# Minibinder swaps against a Methylobacillus chalcone isomerase family protein

The target was a chalcone isomerase family protein from Methylobacillus.

Target sequence: MTLHRLLFITMLAILPIHTQAENPDYIQAEIPHAQIVGQGDLRWFGIKVYSAQLWAENGQYQLDKPHALVLTYGHDFSAKNLAKEGVNQLRKQGIEENKIKEWQPLMEQAFTDVKAGDTLTAIQLPNQAIRFYSNNKVTSTIDDADFTRSFLDIWLGPKTTEPKLRLKLINSH

Starting binder: QDEASKRAEEFLSDMREAFKELLEENKNKSEEEKREAIREFLEFFNKFTKLFTEDVREKILEEFAKLV

Structure prediction before any mutation:
């Protein structure tokens, strides 16, 4: 290992201590004093699919309290295909087909096509509804607490297919 | 040189690198283990390409078909 590589690694280790992402206005409006709880990437065979952040009041995640999941996509994906993947993930959690038939159109309505760098945000509200944003614009609000829990459990629940990402998002100790 | 072709080329470049790493990591494994690793990679390729917008996915599949 050359001296340059060693210095570069040391500089990287120091940089993140005091850097916080600016709190986007639309998240702050929904969750007063929202701060990042945790973050990580979804990678398949080392290829990034998206970066994910979990936001909550004072950076403290609680299942029953408002929180926001922000996905920043690394590729150009279609809303229809993202909704199909959401359906696939709900099946893996054991959600029955009659609920999936009810919920699939809701996800198709809530999602938009994304280009690399775009975000989709899902915010659990105080009344247990879920509000979706494409970048900074609301696309849908779904007032169904069972949908809210099942959808966010794709990332945050114990049956997630990405348990390492879950631990990073909830900042588990 | 449209945006869809650029996105497809970026993805395929990443896929080629990932496949090279897969082959290197499995070079000393049994033939059955190698076949399983390749099958899992192809399942990932299919899963990933299904998410793309139609224009990008078509470009990816056109370039992939040239390799077969």
């Amino acid at each position: 290992m050359t001296l340059h590589r060693l210095l570069f690694i040391t500089m990287l280790a120091i940089l993140p201590i005091h850097t916080q992402a600016e709190n986007p206005d639309y998240i702050q409006a929904e969750i007063p004093h929202a701060q990042i709880v945790g973050q990580g990437d979804l990678r398949w065979f080392g290829i990034k699919v998206y970066s994910a952040q979990l936001w909550a009041e004072n950076g403290q995640y609680q299942l029953d309290k408002p929180h926001a999941l922000v996905l920043t996509y690394g590729h150009d994906f279609s809303a229809k295909n993202l909704a199909k993947e959401g359906v696939n993930q709900l099946r893996k959690q054991g959600i029955e087909e009659n609920k999936i038939k009810e919920w699939q159109p809701l996800m198709e309505q809530a999602f938009t096509d994304v280009k690399a760098g775009d975000t989709l945000t899902a915010i659990q509200l105080p009344n247990q509804a879920i509000r979706f944003y494409s970048n900074n614009k609301v696309t849908s609000t779904i007032d169904d607490a069972d949908f809210t829990r099942s959808f966010l459990d794709i990332w945050l629940g114990p049956k997630t297919t990405e348990p390492k990402l879950r631990l990073k998002l909830i900042n588990s100790h | 040189q449209d945006e869809a072709s650029k996105r497809a080329e970026e993805f395929l470049s990443d896929m080629r690198e990932a496949f090279k790493e897969l082959l290197e990591e499995n070079k000393n494994k049994s033939e059955e283990e190698k076949r399983e690793a390749i099958r899992e990679f192809l399942e990932f390729f299919n899963k990933f390409t299904k998410l793309f917008t139609e224009d990008v996915r078509e470009k990816i599949l056109e370039e992939f078909a040239k390799l077969v």

All structures and outcomes below are model predictions, and none has been tested in an experiment.

## Trial 1: F44V/K47F/F48K

For the F44V/K47F/F48K variant, binding probably deteriorated sharply from that of the starting design. The binder's Phe44, Lys47 and Phe48, all on helix 2, had rested against the target's Trp44. Phe44 had also met target Phe45 and Ile47, while Phe48 reached Ile47, Val49, His75 and Phe77. The variant could not be placed reliably. Shrinking one side chain and putting a charge on this largely nonpolar patch were plausible causes.

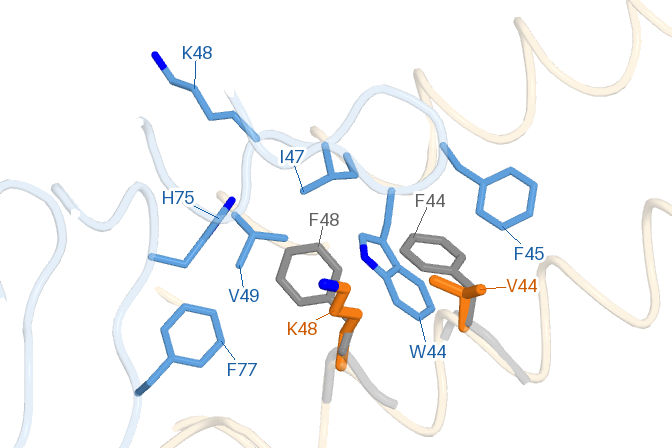
F48K and F44V by target Trp44, Phe45, Ile47 and Phe77, with old side chains gray, new ones orange and target residues blue. Throughout, dashed lines are the polar contacts of just the one model drawn; a bond that most other predictions lack is treated as absent in the text.

## Trial 2: F44Y/F48L/L51F

F44Y/F48L/L51F gave a large predicted affinity loss. The binder's Leu51, late in helix 2, had lain against target Trp44, Phe77 and Glu85, with a backbone hydrogen bond to Ser78. All three replacements were fairly hydrophobic, yet no dependable binding mode emerged, suggesting that shape mattered too.

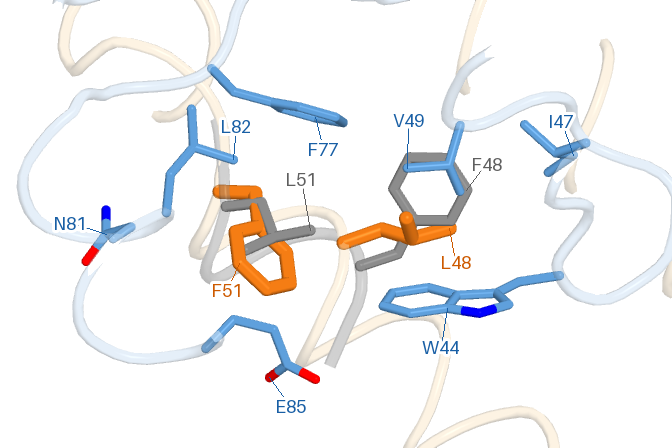
L51F and F48L with target Trp44, Val49, Phe77 and Glu85.

## Trial 3: E3Y/F44M/F48M

E3Y/F44M/F48M was predicted to outperform the starting design and became the running best. On binder helix 1, Glu3 had made no lasting contact, whereas Tyr3 lay against target Asp76 and hydrogen-bonded to it. Met48 kept all of Phe48's partners, and Met44 kept target Trp44 and Phe45 but let go of Ile47.

Elsewhere, binder Leu22 met target Phe45, binder Lys47 formed a salt bridge with Glu85, and binder Phe52 lost a backbone hydrogen bond to Asn81. Tyrosine's hydroxyl suits a carboxylate, and flexible methionine can mould to aromatic rings, but no single swap could be credited.

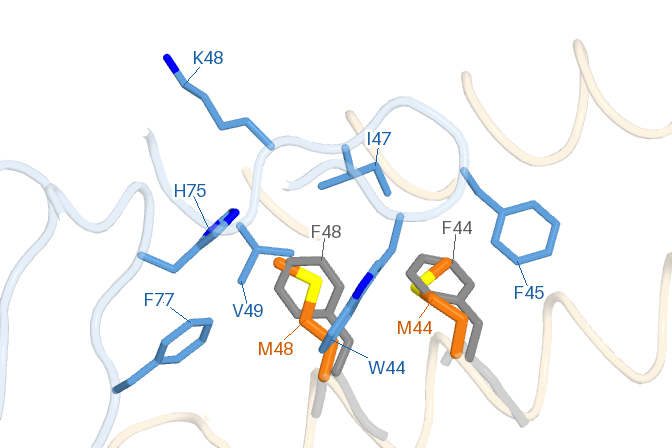
F48M and F44M with target Trp44, Phe45, Ile47, Val49 and Phe77.

## Trial 4: L22R/L51A

L22R/L51A left a much weaker predicted binder than the running best. Binder Arg22 still lay on target Phe45, as the leucine had. Ala51 kept Phe77 and the backbone bond to Ser78, but fell short of target Trp44 and Asn81, and binder Met48 slipped off Ile47 and Val49. Removing leucine's bulk may have loosened the patch, though the new charge beside Phe45 could also have hurt.

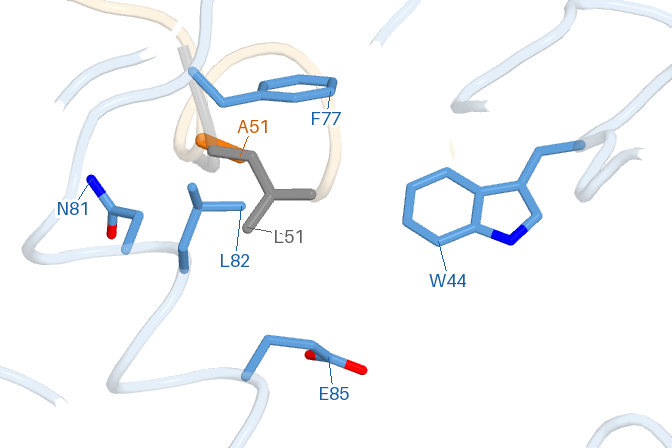
L51A with target Trp44, Phe77 and Asn81.

## Trial 5: Y3E/E43G/F52M

Y3E/E43G/F52M probably cost affinity relative to the running best. Returning binder position 3 to glutamate removed its hydrogen bond and packing with target Asp76. In the loop after helix 2, Met52 retained Phe52's partners, target His75 and Phe77, and binder Phe11 gained contact with His75. Position 43 stayed off the interface, although glycine can destabilize a helix. Losing the tyrosine was the most visible explanation.

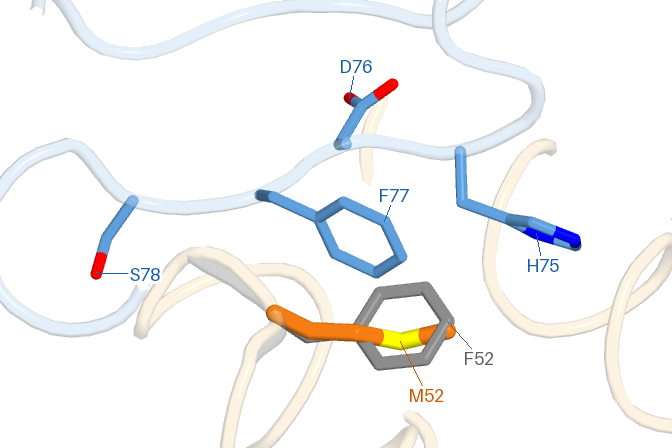
F52M with target His75 and Phe77.

## Trial 6: A37I/L51I/T53W

For A37I/L51I/T53W, predicted binding fell far below the running best. Binder Thr53 had nestled against the target loop at Asp76, Phe77 and Ser78, pairing its backbone with that of Asp76. Ala37, on helix 2, had no regular partner. The variant's placement was uncertain, but tryptophan may have crowded the loop, and β-branched isoleucine may have fitted Leu51's site poorly.

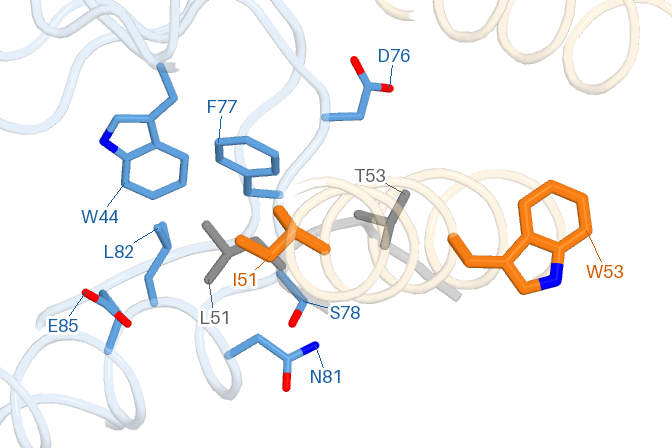
L51I and T53W, laid onto the earlier design's pose, with target Trp44, Asp76, Phe77 and Ser78.

## Trial 7: M15Q/K50I/R57V

M15Q/K50I/R57V brought a steep predicted drop in affinity. Binder Met15, on helix 1, had leaned on target Ile47. Lys50 had made a backbone hydrogen bond to target Asn81, which Arg57 on helix 3 only grazed. No convincing complex was modelled. Polar glutamine may have suited Ile47 poorly, but the old contacts did not single out a cause.

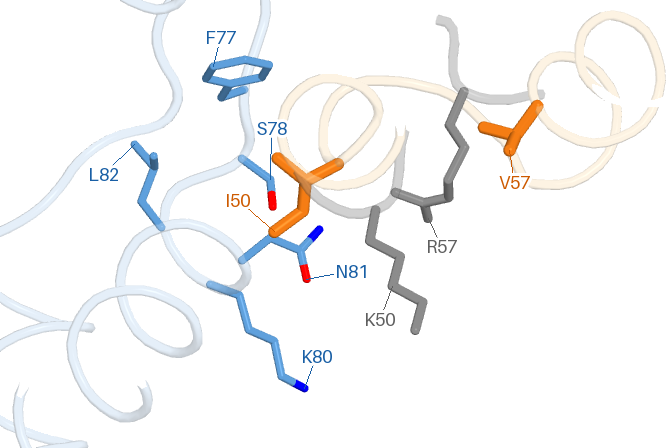
K50I and R57V, laid onto the earlier design's pose, with target Ser78, Lys80 and Asn81.

## Trial 8: A18E/L51I

In the predictions, A18E/L51I underperformed the running best by a wide margin. Binder Ala18, on helix 1, had sat against target Ile47, an unpromising neighbor for a larger, charged glutamate. As with the earlier L51I variant, no reliable placement was found. That cast suspicion on isoleucine between target Trp44, Phe77 and Asn81, though it was never tried alone.

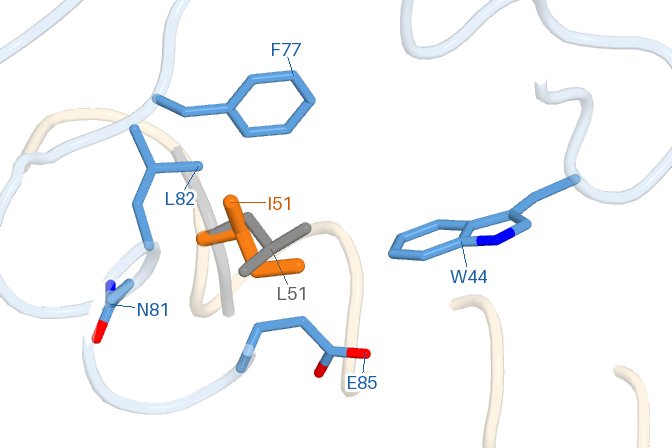
L51I with target Trp44, Phe77 and Asn81.

## Trial 9: M15I/M44N/T53F

M15I/M44N/T53F was expected to leave the binder far weaker. The model could not settle on how it bound. Asn44 offered a short polar group where binder Met44 had covered target Trp44 and Phe45, and Phe53 again put a ring in threonine's snug site by Asp76. Either could explain the loss, while the effect of Ile15 near target Ile47 remained unknown.

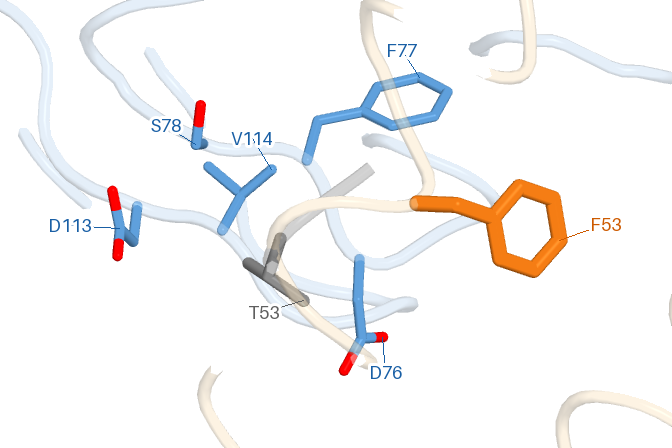
T53F, laid onto the earlier design's pose, with target Asp76, Phe77 and Ser78.

## Trial 10: Y3L/V56T

Y3L/V56T probably meant a large loss in affinity. Binder Tyr3 and Val56, the latter on helix 3, had both pressed on target Asp76, and their replacements only brushed it. Leucine could not supply tyrosine's hydrogen bond, and binder Thr53 also lost contact with Ser78. The hold on this target loop appeared to have slackened.

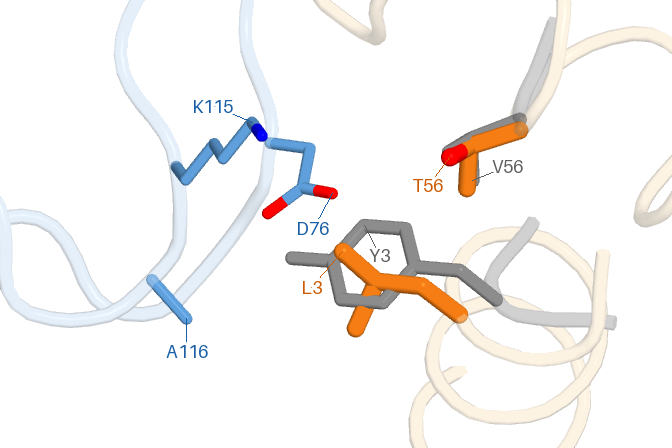
Y3L and V56T with target Asp76, Lys115 and Ala116.

## Trial 11: M15V/E40A

For M15V/E40A, binding probably improved, and this variant became the running best. Binder Val15 touched target Ile47 more lightly than Met15 had, while Ala40 on helix 2 skimmed target Phe45 just as Glu40 had. These contacts did not explain the gain. Removing a charge near Phe45, or easing the packing between the binder's helices, might have helped.

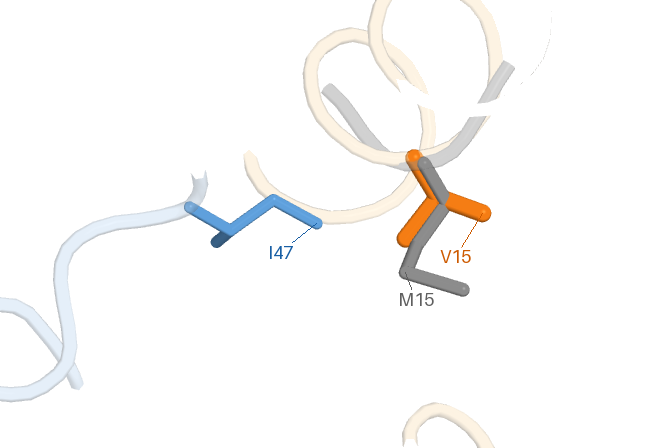
M15V with target Ile47.

## Trial 12: Y3W/F52T

Y3W/F52T produced a large predicted affinity loss against the new running best. Binder Trp3 merely skimmed target Asp76 and Lys115, without tyrosine's hydrogen bond. Thr52 bonded to the backbone of Asp76 but gave up the packing on His75 and Phe77. Binder Thr53 lost its own backbone bond to Asp76, and Met48 left Val49, although Met44 reached target Ile47. The new polar contact apparently could not make up for these losses.

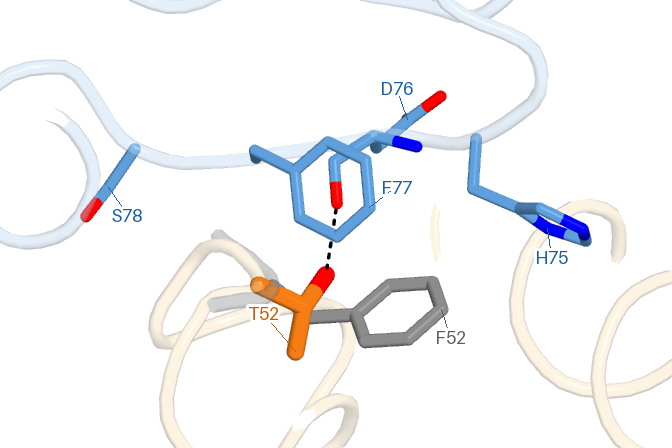
F52T with target His75, Asp76 and Phe77.

## Trial 13: Y3W/F52M/R57I

Y3W/F52M/R57I was predicted to underperform the running best. Binder Trp3 left target Asp76 and only grazed Lys115, and Ile57 lost arginine's faint contact with Asn81. Binder Lys47 lost its salt bridge to Glu85, Met44 took over target Ile47 from Met48, and Phe11 met His75. Unlike threonine, Met52 kept His75 and Phe77 covered, which may be why this loss was milder than the previous one.

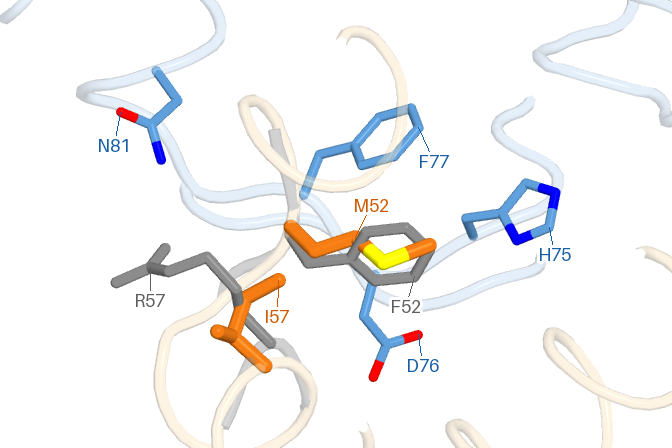
F52M and R57I with target His75, Phe77 and Asn81.

## Trial 14: R7N/F11T/A18V

R7N/F11T/A18V made for a far weaker binder in the model. On binder helix 1, Arg7 had by now only brushed target Asp76 and Ala116, and Phe11 had brushed Ile47 and His75. Ala18 had lain directly on Ile47. The variant had no trustworthy placement. Valine may have been too large at position 18, or Phe11 may have supported the binder's own fold.

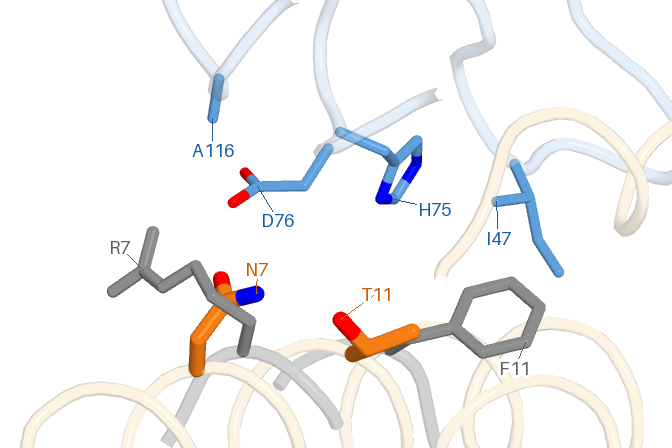
R7N and F11T, laid onto the earlier design's pose, with target Ile47, His75, Asp76 and Ala116.

## Trial 15: E31D/E58A

E31D/E58A probably made no real difference to affinity, and the running best stayed. Binder positions 31 on helix 2 and 58 on helix 3 had no sustained target contact before or after, which likely explained their tolerance.

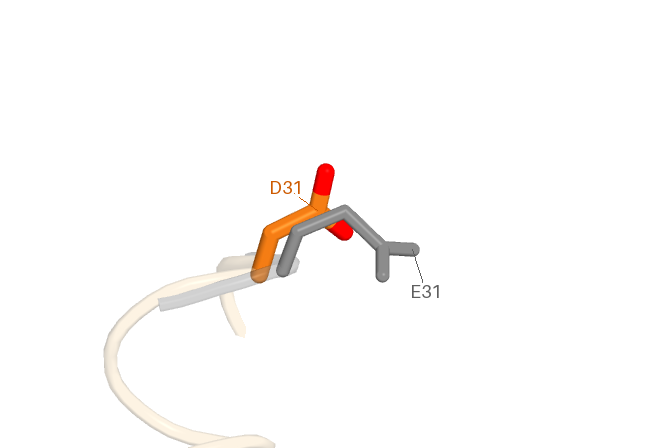
E31D, with no target residue near enough to draw.

## Trial 16: L42Q/K50G

For L42Q/K50G, binding probably persisted about unchanged, and neither swap was carried forward. Binder position 42 on helix 2 remained out of contact. Gly50 preserved the hydrogen bond to target Asn81, which used the binder's backbone and so did not need the lysine side chain.

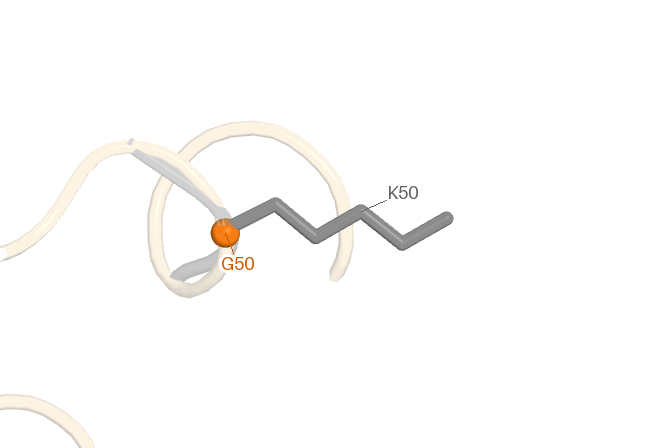
K50G, with no target residue near enough to draw.

## The overall best design

The best design came from trial 11 and carried E3Y/M15V/E40A/F44M/F48M. It was predicted to bind far better than the starting design, with a confidently modelled interface.

Final binder: QDYASKRAEEFLSDVREAFKELLEENKNKSEEEKREAIRAFLEMFNKMTKLFTEDVREKILEEFAKLV

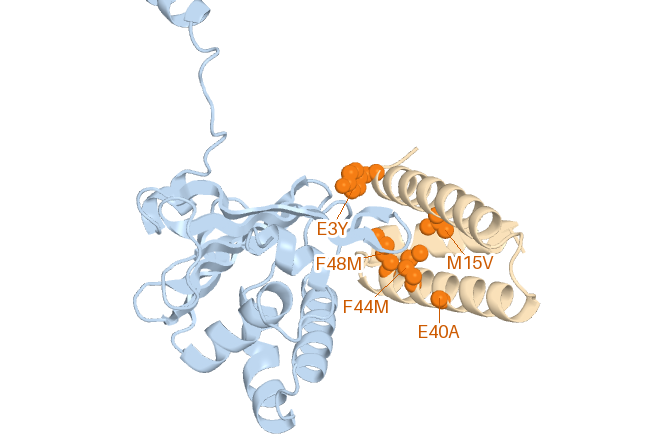
The final complex, with the target pale blue, the binder pale orange and side chains that differ from the start as orange spheres.

## What the predictions favored

Swaps always came in groups, so these preferences are inferences. On the target's nonpolar patch of Trp44, Phe45, Ile47, Val49 and Phe77, the predictions favored methionine at binder positions 44 and 48, with phenylalanine also workable, and leucine at 51. Binder Leu22 and Phe41 covered target Phe45, Asp14 and a small Ala18 met Ile47, and Lys47 paired with Glu85. Valine at 15 and alanine at 40 were favored together.

Along the target loop from His75 to Ser78, they favored tyrosine at binder position 3 to hydrogen-bond with Asp76, a large hydrophobic residue at 52 (preferably phenylalanine), compact threonine at 53 and valine at 56. The backbones of binder residues 50, 51 and 53 supplied hydrogen bonds to Asn81, Ser78 and Asp76, respectively.

The changes to avoid, judging by the predicted losses, were replacing Tyr3 or Leu51, enlarging Ala18, putting aromatic rings at 53, and placing charged or short polar side chains on the nonpolar patch. Binder positions 31, 42 and 58, and glycine at 50, offered room for change without a predicted gain.